One tryptophan dominates the patch we're looking at today: a broad aromatic face on a helix, with small alanines beside it and a methionine close by. The target is the small ribosomal subunit protein uS7 from a Planctomycetota bacterium, a protein that binds ribosomal RNA in the head of the small subunit. Nothing here is measured: the structures are modelled, and every call on binding is computed too, from how a structure prediction model scores the interface.

The target sequence: MPRNYKSTAVLQRPDPRFQSMLATKIINKLMYSGKRSTAQEIFYDALALAQKKLNVEDQAEIFNKAVENIRPAVEVRSKRVGGANYQVPREVKRARQQSLAIRWLVDNARKKKGKPMANRLSEELVDAFNGTGASVAWKEAVHKMAEANRAYAHYAR

The starting binder, a 72-residue minibinder: DDISFKEFFKKIFAAVEEYEKLLKKVLKKEDLSKDDAKEIQKMNNEVMSTQDPERFLKLLKEAIKFFKKILQ

Predicted complex (target, then binder):
């Protein structure tokens, strides 16, 4: 491929059950050793568990709303000005918002203990769907830290 | 367990709220020394560079303690 080759995300297909690239990206993050069908089972089982608890008719609504609630709008980025590093608030581009939300969702589910991954992911999905849980709390912390660094915002210009 | 996990992230958010409040106050302090301003910037850079929540909370608490000393 030429040097301007895009990420592997361009080569992927929507998840066949939901016709959703978001579902595909979550399954990819869950995947170990290329075992896509295992990761799909975990994701579908987690959605079934979450659906039962949330009493939501559309399983796609569960992961769409959970990810939406986790996506950060702003973050802090380091910028070098005059030989010094400053922490500067910056808007997060849409693709990165989704990548961060997926990362936080799956990583926080994995940190839970004493239960199968489908149950762990279901719990994090339920919490995020309701606007709470570790992933949303981390997103809120990221936003608050961006606000704390507002004094340095002029370096972003 | 799930309770300990959720309470840990609640502690992080509470520390972040206190950090924001104190950082704004120290940066507005009229007689802030150049040495203190540099240390504040250094601590802020270190806090913002970590991706590990446990280290993040530890660094926040250390910075909060320093900010309170500046403001007393």
């Amino acid at each position: 491929m030429p040097r301007n080759y895009k990420s592997t995300a361009v080569l992927q297909r929507p998840d066949p059950r939901f016709q959703s690239m978001l579902a595909t990206k979550i399954i990819n993050k869950l995947m170990y050793s290329g075992k896509r069908s295992t990761a799909q089972e975990i994701f579908y089982d987690a959605l079934a568990l979450a659906q039962k608890k949330l009493n939501v008719e559309d399983q796609a609504e569960i992961f769409n709303k959970a990810v939406e609630n986790i996506r950060p709008a702003v973050e802090v980025r380091s910028k070098r000005v005059g030989g010094a590093n400053y922490q500067v608030p910056r808007e997060v581009k849409r693709a990165r918002q989704q990548s961060l939300a997926i990362r936080w969702l799956v990583d926080n589910a994995r940190k839970k203990k004493g239960k199968p991954m489908a149950n762990r992911l279901s719990e994090e999905l339920v919490d995020a769907f309701n606007g709470t849980g570790a992933s949303v709390a981390w997103k809120e912390a990221v936003h608050k830290m961006a606000e704390a660094n507002r004094a340095y915002a002029h370096y972003a210009r | 367990d799930d309770i300990s996990f959720k309470e840990f992230f609640k502690k992080i958010f509470a520390a972040v709220e206190e950090y924001e409040k104190l950082l704004k106050k120290v940066l507005k302090k009229e007689d802030l020394s150049k040495d203190d301003a540099k240390e504040i910037q250094k601590m802020n850079n270190e806090v913002m560079s970590t991706q590990d929540p446990e280290r993040f909370l530890k660094l926040l608490k250390e910075a909060i303690k320093f900010f309170k000393k500046i403001l007393q």

That tryptophan is W138. In the starting model, the binder's F9, I12, P53 and F56 all rest against it. Further along, the binder's V16 and M48 reach the target's M145, while binder residues Q41 and N45 hydrogen-bond to the backbone of N85, on a target strand. Each round mutates the baseline, meaning the best design so far, and a mutation stays only if the prediction improves.

### Round 1: F9→A

For the F9→A variant, we'd expect binding to be weaker than the baseline's. Binder residue F9, on helix 1, lies against A134 and W138 of the target. A9 still touches A134 but no longer W138, and P53 loses its W138 contact as well. The likely reason is size: alanine offers little apolar surface to a tryptophan. F9 stays.

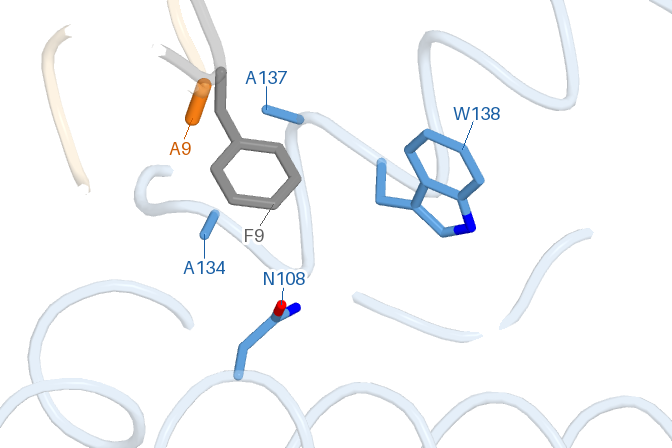
F9→A in close-up, with the old side chain gray, the new one orange, and target residues N108, A134, A137 and W138 blue. These views use one predicted model apiece and draw its polar contacts as dashes; only those that persist from model to model count as bonds in the text.

### Round 2: F9→Y + Q41→R

Incorporating F9→Y + Q41→R is predicted to boost affinity. Y9 keeps A134 and W138 and adds A137. On helix 2, R41 keeps the hydrogen bond to N85's backbone and the contact with Y86, and adds A84. Some contacts vanish elsewhere: F5 with N108, K6 with D127, I12 with W138. The added contacts at both positions may outweigh those, but we can't divide the credit. Both mutations enter the baseline.

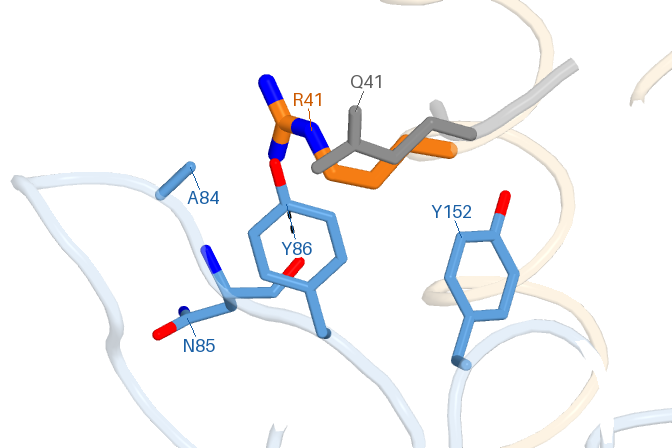
Q41→R in close-up, with target residues A84, N85, Y86 and Y152.

### Round 3: Y9→R

It is Y9→R whose consequences we look at now: predicted binding worsens sharply. R9 does find polar partners, a hydrogen bond to T132 and a salt bridge with E140. What it gives up is Y9's packing on A134, A137 and W138. Presumably a charged side chain is a poor substitute for an aromatic one on this apolar patch, even with a salt bridge in hand. The baseline keeps Y9.

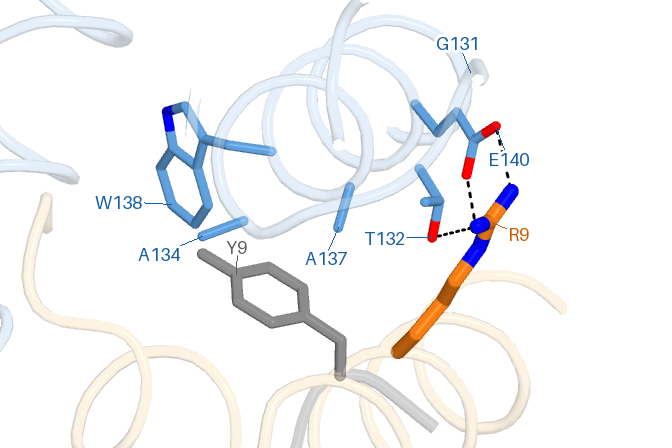
Y9→R in close-up, with target residues G131, T132, A134, A137, W138 and E140.

### Round 4: M48→F

For the M48→F variant, we'd expect binding to be on par with the baseline's. M48, on helix 2, sits among the target's V76, Q87, M145 and N149, and F48 touches the same group. F5 and I12 also regain contacts, with N108 and W138, without a visible payoff. One large apolar side chain replaces another, which probably explains the tie. M48 stays in the baseline.

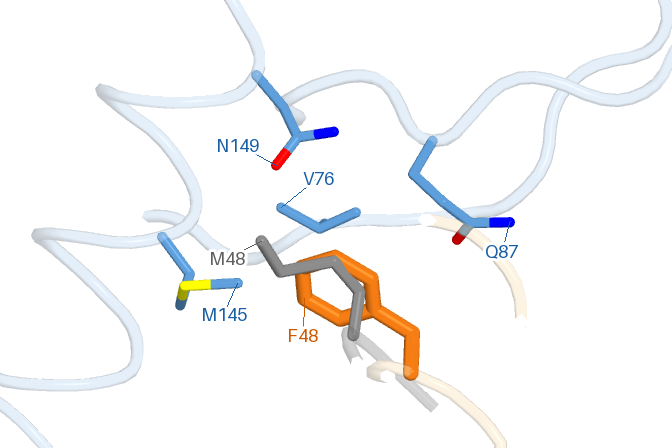
M48→F in close-up, with target residues V76, Q87, M145 and N149.

### Round 5: E20→H + I40→Y

Incorporating E20→H + I40→Y is predicted to reduce affinity. E20 sits near E147, an acid facing an acid, so you might expect histidine to help. H20 keeps its contacts with E147 and A148, and residue 40 only grazes Y152 before and after. The visible losses are elsewhere: Y9 comes off W138 and R41 off A84. Those may be the cost, though the pair hides which mutation is responsible. The baseline is unchanged.

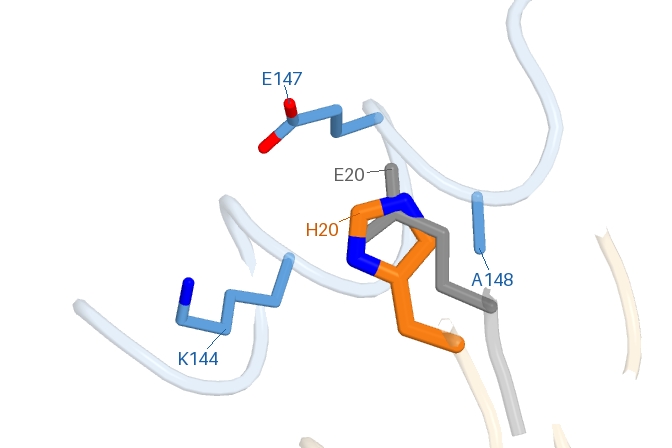
E20→H in close-up, with target residues K144, E147 and A148.

### Round 6: N45→T + M48→W

It is N45→T + M48→W on the table this time: predicted binding worsens sharply. In the baseline, N45 hydrogen-bonds to Q87 and to N85's backbone, and M48 fills its apolar spot beside M145. With both changed, the model can't place the binder reliably, so there are no new contacts to interpret. Threonine lacks asparagine's amide, and tryptophan is much bulkier than methionine; either could hurt. The baseline stands.

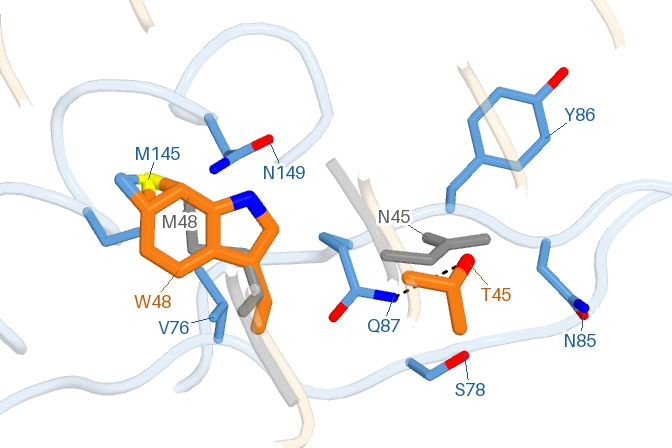
N45→T and M48→W in close-up, with target residues V76, S78, N85, Y86, Q87, M145 and N149.

### Round 7: V16→E + N45→R

For the V16→E + N45→R variant, we'd expect binding to be far weaker than the baseline's. V16 lies against K144, so a glutamate there looks tempting on charge alone. Yet again the model settles on no trustworthy pose. N45's amide is gone here too, which may matter, but the round can't separate that from the new charge at 16. Neither mutation is kept.

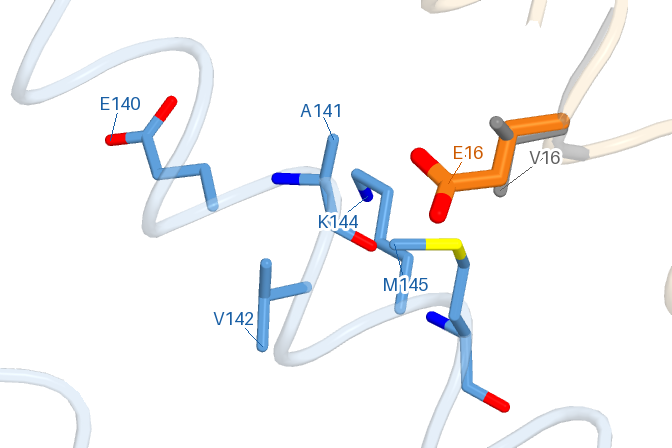
V16→E laid onto the earlier design's pose, with target residues E140, A141, V142, K144 and M145.

### Round 8: F5→Y

Incorporating F5→Y is predicted to boost affinity. F5, on helix 1, rests on A134. Y5 keeps that contact, touches G133 too, and hydrogen-bonds to T132 and to the backbone of G133. The hydroxyl is the only thing added, so the likely gain is polar bonding that phenylalanine can't offer. This mutation is alone, so it earns the credit. Y5 joins the baseline.

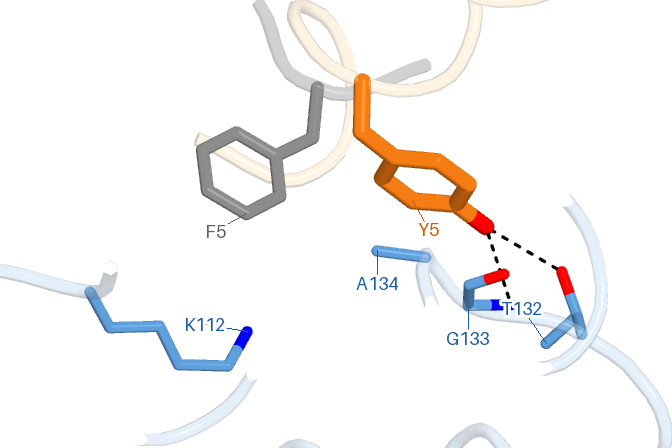
F5→Y in close-up, with target residues K112, T132, G133 and A134.

### Round 9: N44→Y + M48→N

It is N44→Y + M48→N up next: predicted binding worsens sharply. Y44 looks busy, keeping the hydrogen bond to N149, adding one to Q87's backbone, and packing on Q87, N149 and Y152. N48 gains a hydrogen bond to N149 but loses M145. Swapping an apolar side chain for a polar one beside that methionine is a plausible cost, though position 44 changes as well. The baseline keeps N44 and M48.

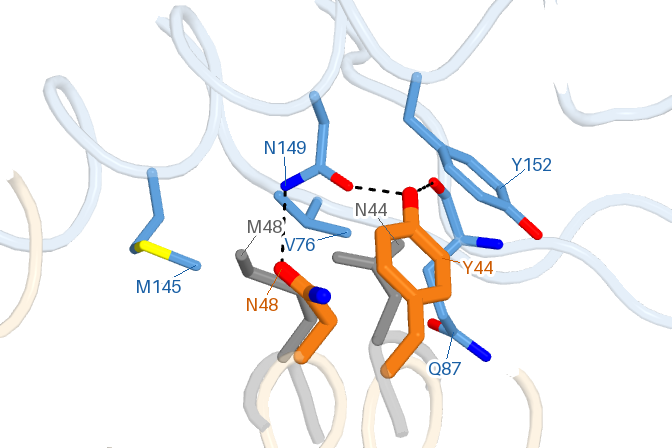
N44→Y and M48→N in close-up, with target residues V76, Q87, M145, N149 and Y152.

### Round 10: D1→L + L23→K

For the D1→L + L23→K variant, we'd expect binding to be weaker than the baseline's. D1 gives up its salt bridge with K115, and L1 merely brushes K113. L23 leaves Y152, and K23 finds no steady partner. Each swap puts the wrong character in place, apolar for charged and charged for apolar, and either could account for the drop. Both are dropped.

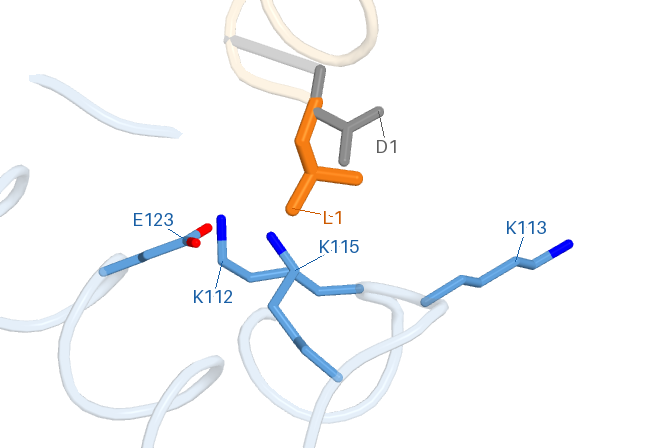
D1→L in close-up, with target residues K112, K113, K115 and E123.

### Round 11: K6→Q + I40→L

Incorporating K6→Q + I40→L is predicted to leave affinity about where it was. Residue 6 has no lasting contact with the target in either version. I40 only skims Y152, and L40 doesn't hold even that. L27 also slips off Y152, with no visible penalty. Side chains doing this little at the interface probably have little to lose. The baseline carries on as it was.

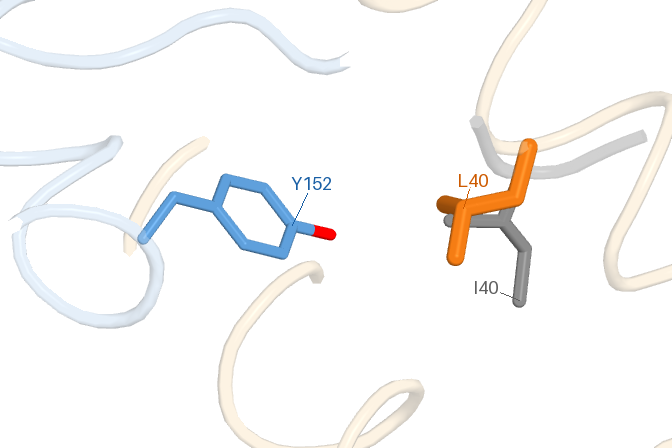
I40→L in close-up, with target residue Y152.

### Round 12: L27→Y + R41→W

It is L27→Y + R41→W in this round: predicted binding worsens sharply. Y27 still packs on Y152. W41 keeps the hydrogen bond to N85's backbone and the A84 contact, but trades Y86 for N85. Meanwhile N45 loses its own hydrogen bond to N85's backbone, perhaps part of the cost. The contacts don't fully explain so large a drop, and they don't assign it to one mutation. L27 and R41 remain.

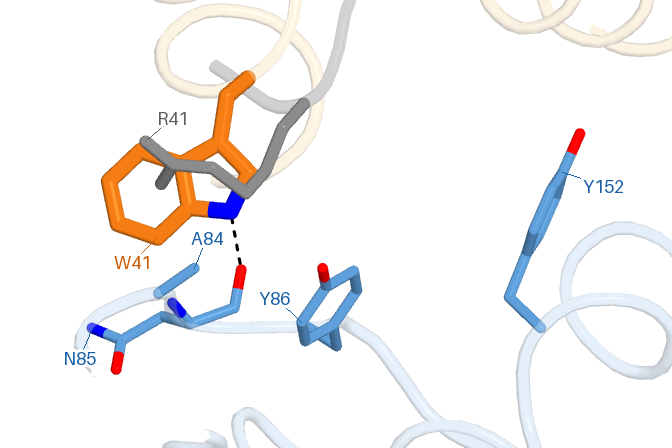
R41→W in close-up, with target residues A84, N85, Y86 and Y152.

### Round 13: D2→E + E20→D

For the D2→E + E20→D variant, we'd expect binding to be on par with the baseline's. Residue 2 has no steady contact either way. D20 still touches A148 and no longer crowds E147. Both swaps keep the negative charge and change only length, which likely explains the tie. The baseline doesn't move.

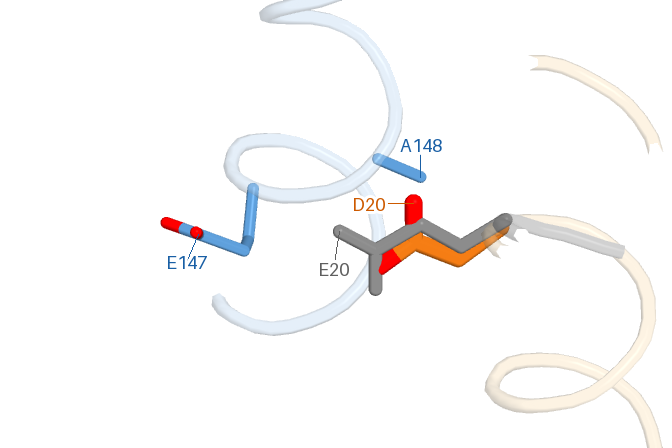
E20→D in close-up, with target residues E147 and A148.

### Round 14: N44→S + Q51→L

Incorporating N44→S + Q51→L is predicted to reduce affinity. N44's hydrogen bond to N149 goes, and S44 only skims N149 and Q87. Position 51 grazes R103 and W138 in both versions. Nearby, R41 loses its hydrogen bond to N85's backbone. Serine is shorter and has no amide, a likely handicap, but Q51→L can't be cleared. N44 and Q51 stay.

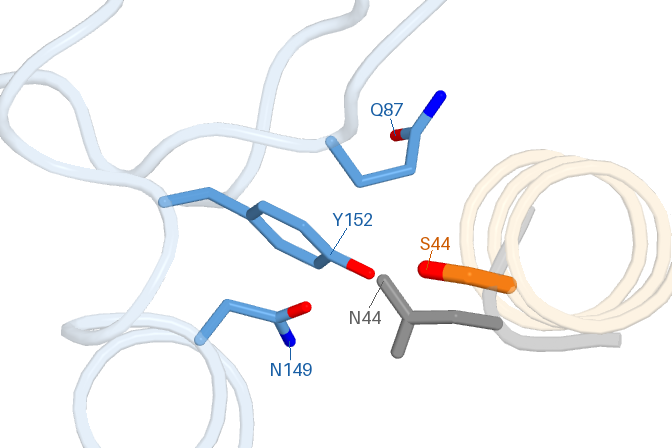
N44→S in close-up, with target residues Q87, N149 and Y152.

### Round 15: V16→A

It is V16→A under the lens now: predicted binding holds. V16's contact with K144 thins to a light touch on K144 and M145, and F13 lets go of K144. In return, E20 forms a salt bridge with K144, and that opposite-charge pairing may offset the lost surface. With no gain, V16 stays.

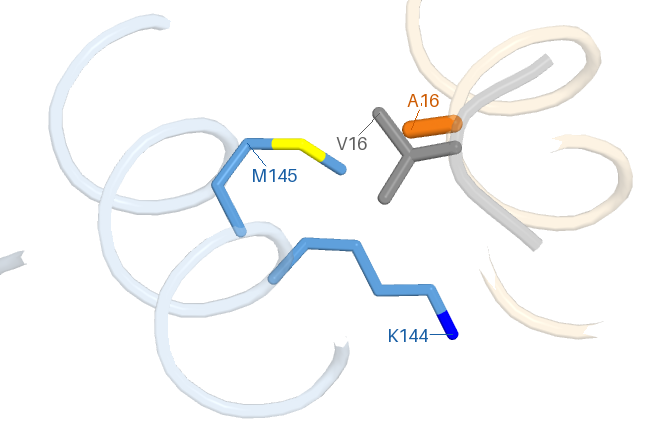
V16→A in close-up, with target residues K144 and M145.

### Round 16: Y9→V + P53→W

For the Y9→V + P53→W variant, we'd expect binding to be weaker than the baseline's. V9 touches A134 but not A137 or W138. W53 keeps W138 and adds K111, and D2 gains a salt bridge with K115. Against that, Y5 loses its hydrogen bonds to T132 and G133's backbone. The missing aromatic ring at 9 may contribute, but the pair can't prove it. Neither mutation stays.

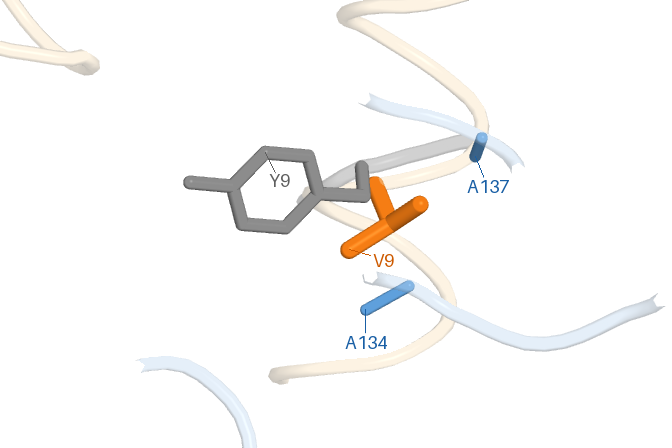
Y9→V, with the old binder laid onto the new pose, and target residues A134 and A137.

### Round 17: R41→G

Incorporating R41→G is predicted to reduce affinity. Glycine has no side chain, so the contacts with A84 and Y86 and the hydrogen bond to N85's backbone all disappear. N45 also loses its packing on N85. This mutation is alone, so the drop belongs to it. R41 stays.

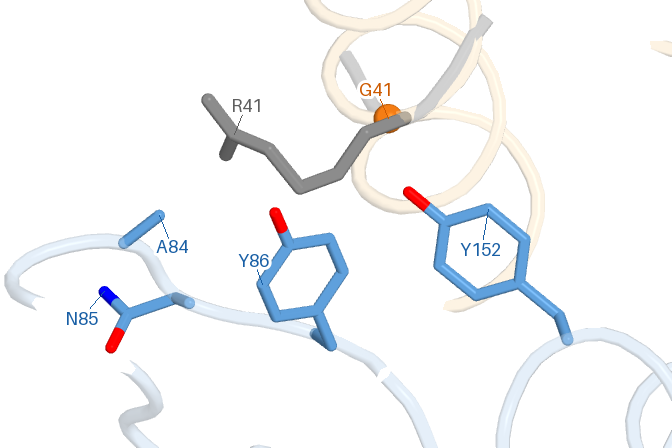
R41→G in close-up, with target residues A84, N85, Y86 and Y152.

### Round 18: V16→I + F56→L

It is V16→I + F56→L we turn to here: predicted binding improves. I16 keeps K144 and adds A141 and M145. L56, on helix 3, holds the same partners as F56, W138 and M145. Isoleucine's extra apolar surface is a reasonable explanation, but the mutations arrive together and share the credit. Both enter the baseline.

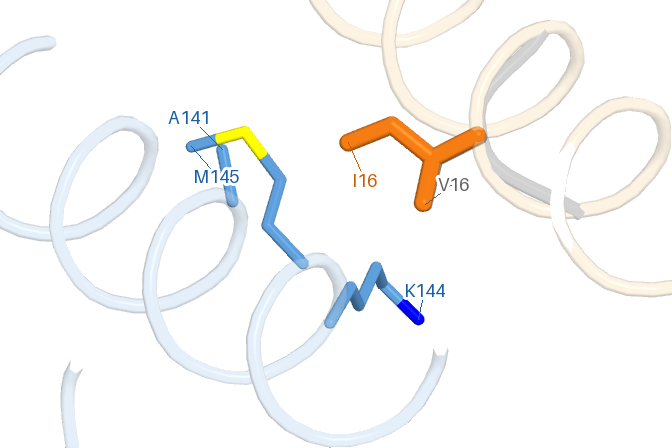
V16→I in close-up, with target residues A141, K144 and M145.

### What this target wants

That last baseline is the best design overall, predicted to bind far better than the start. It carries F5→Y, F9→Y, V16→I, Q41→R and F56→L.

The final binder: DDISYKEFYKKIFAAIEEYEKLLKKVLKKEDLSKDDAKEIRKMNNEVMSTQDPERLLKLLKEAIKFFKKILQ

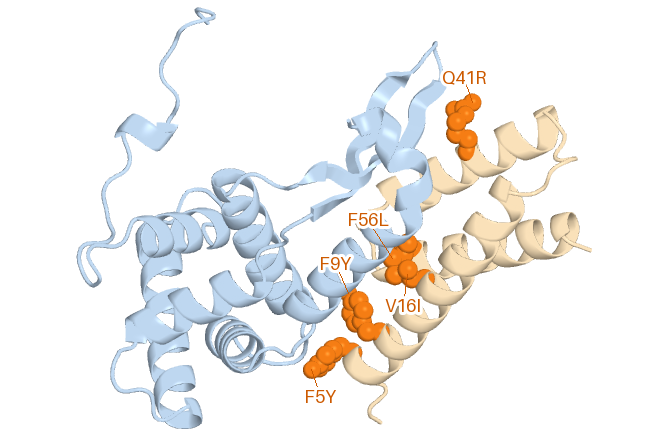
The whole final complex, target pale blue and binder pale orange, with the side chains that differ from the start as orange spheres.

So what do the predictions favor? Around W138 and its alanines, an aromatic at position 9: alanine costs affinity and arginine costs far more. Next door, a tyrosine at 5, whose hydroxyl serves T132 and G133. At 16, something apolar: alanine ties with valine, isoleucine arrives with a gain, and glutamate appears in a failure, the last two alongside other mutations. At 48, a large apolar side chain, methionine or phenylalanine; asparagine and tryptophan both turn up in steep drops, never alone. At 56, leucine looks at least acceptable.

Along the N85 to Q87 strand, the favored side chains are ones that can hydrogen-bond. Arginine at 41 clearly beats glycine, though its edge over glutamine is never tested alone. Keep asparagine at 45 and 44, since every replacement tried there comes with a loss, always in company.

Be wary, then, of charge on the apolar patch and of trimming side chains that reach the strand. And don't judge a mutation by its new contacts alone: R9 makes a salt bridge and still falls far behind.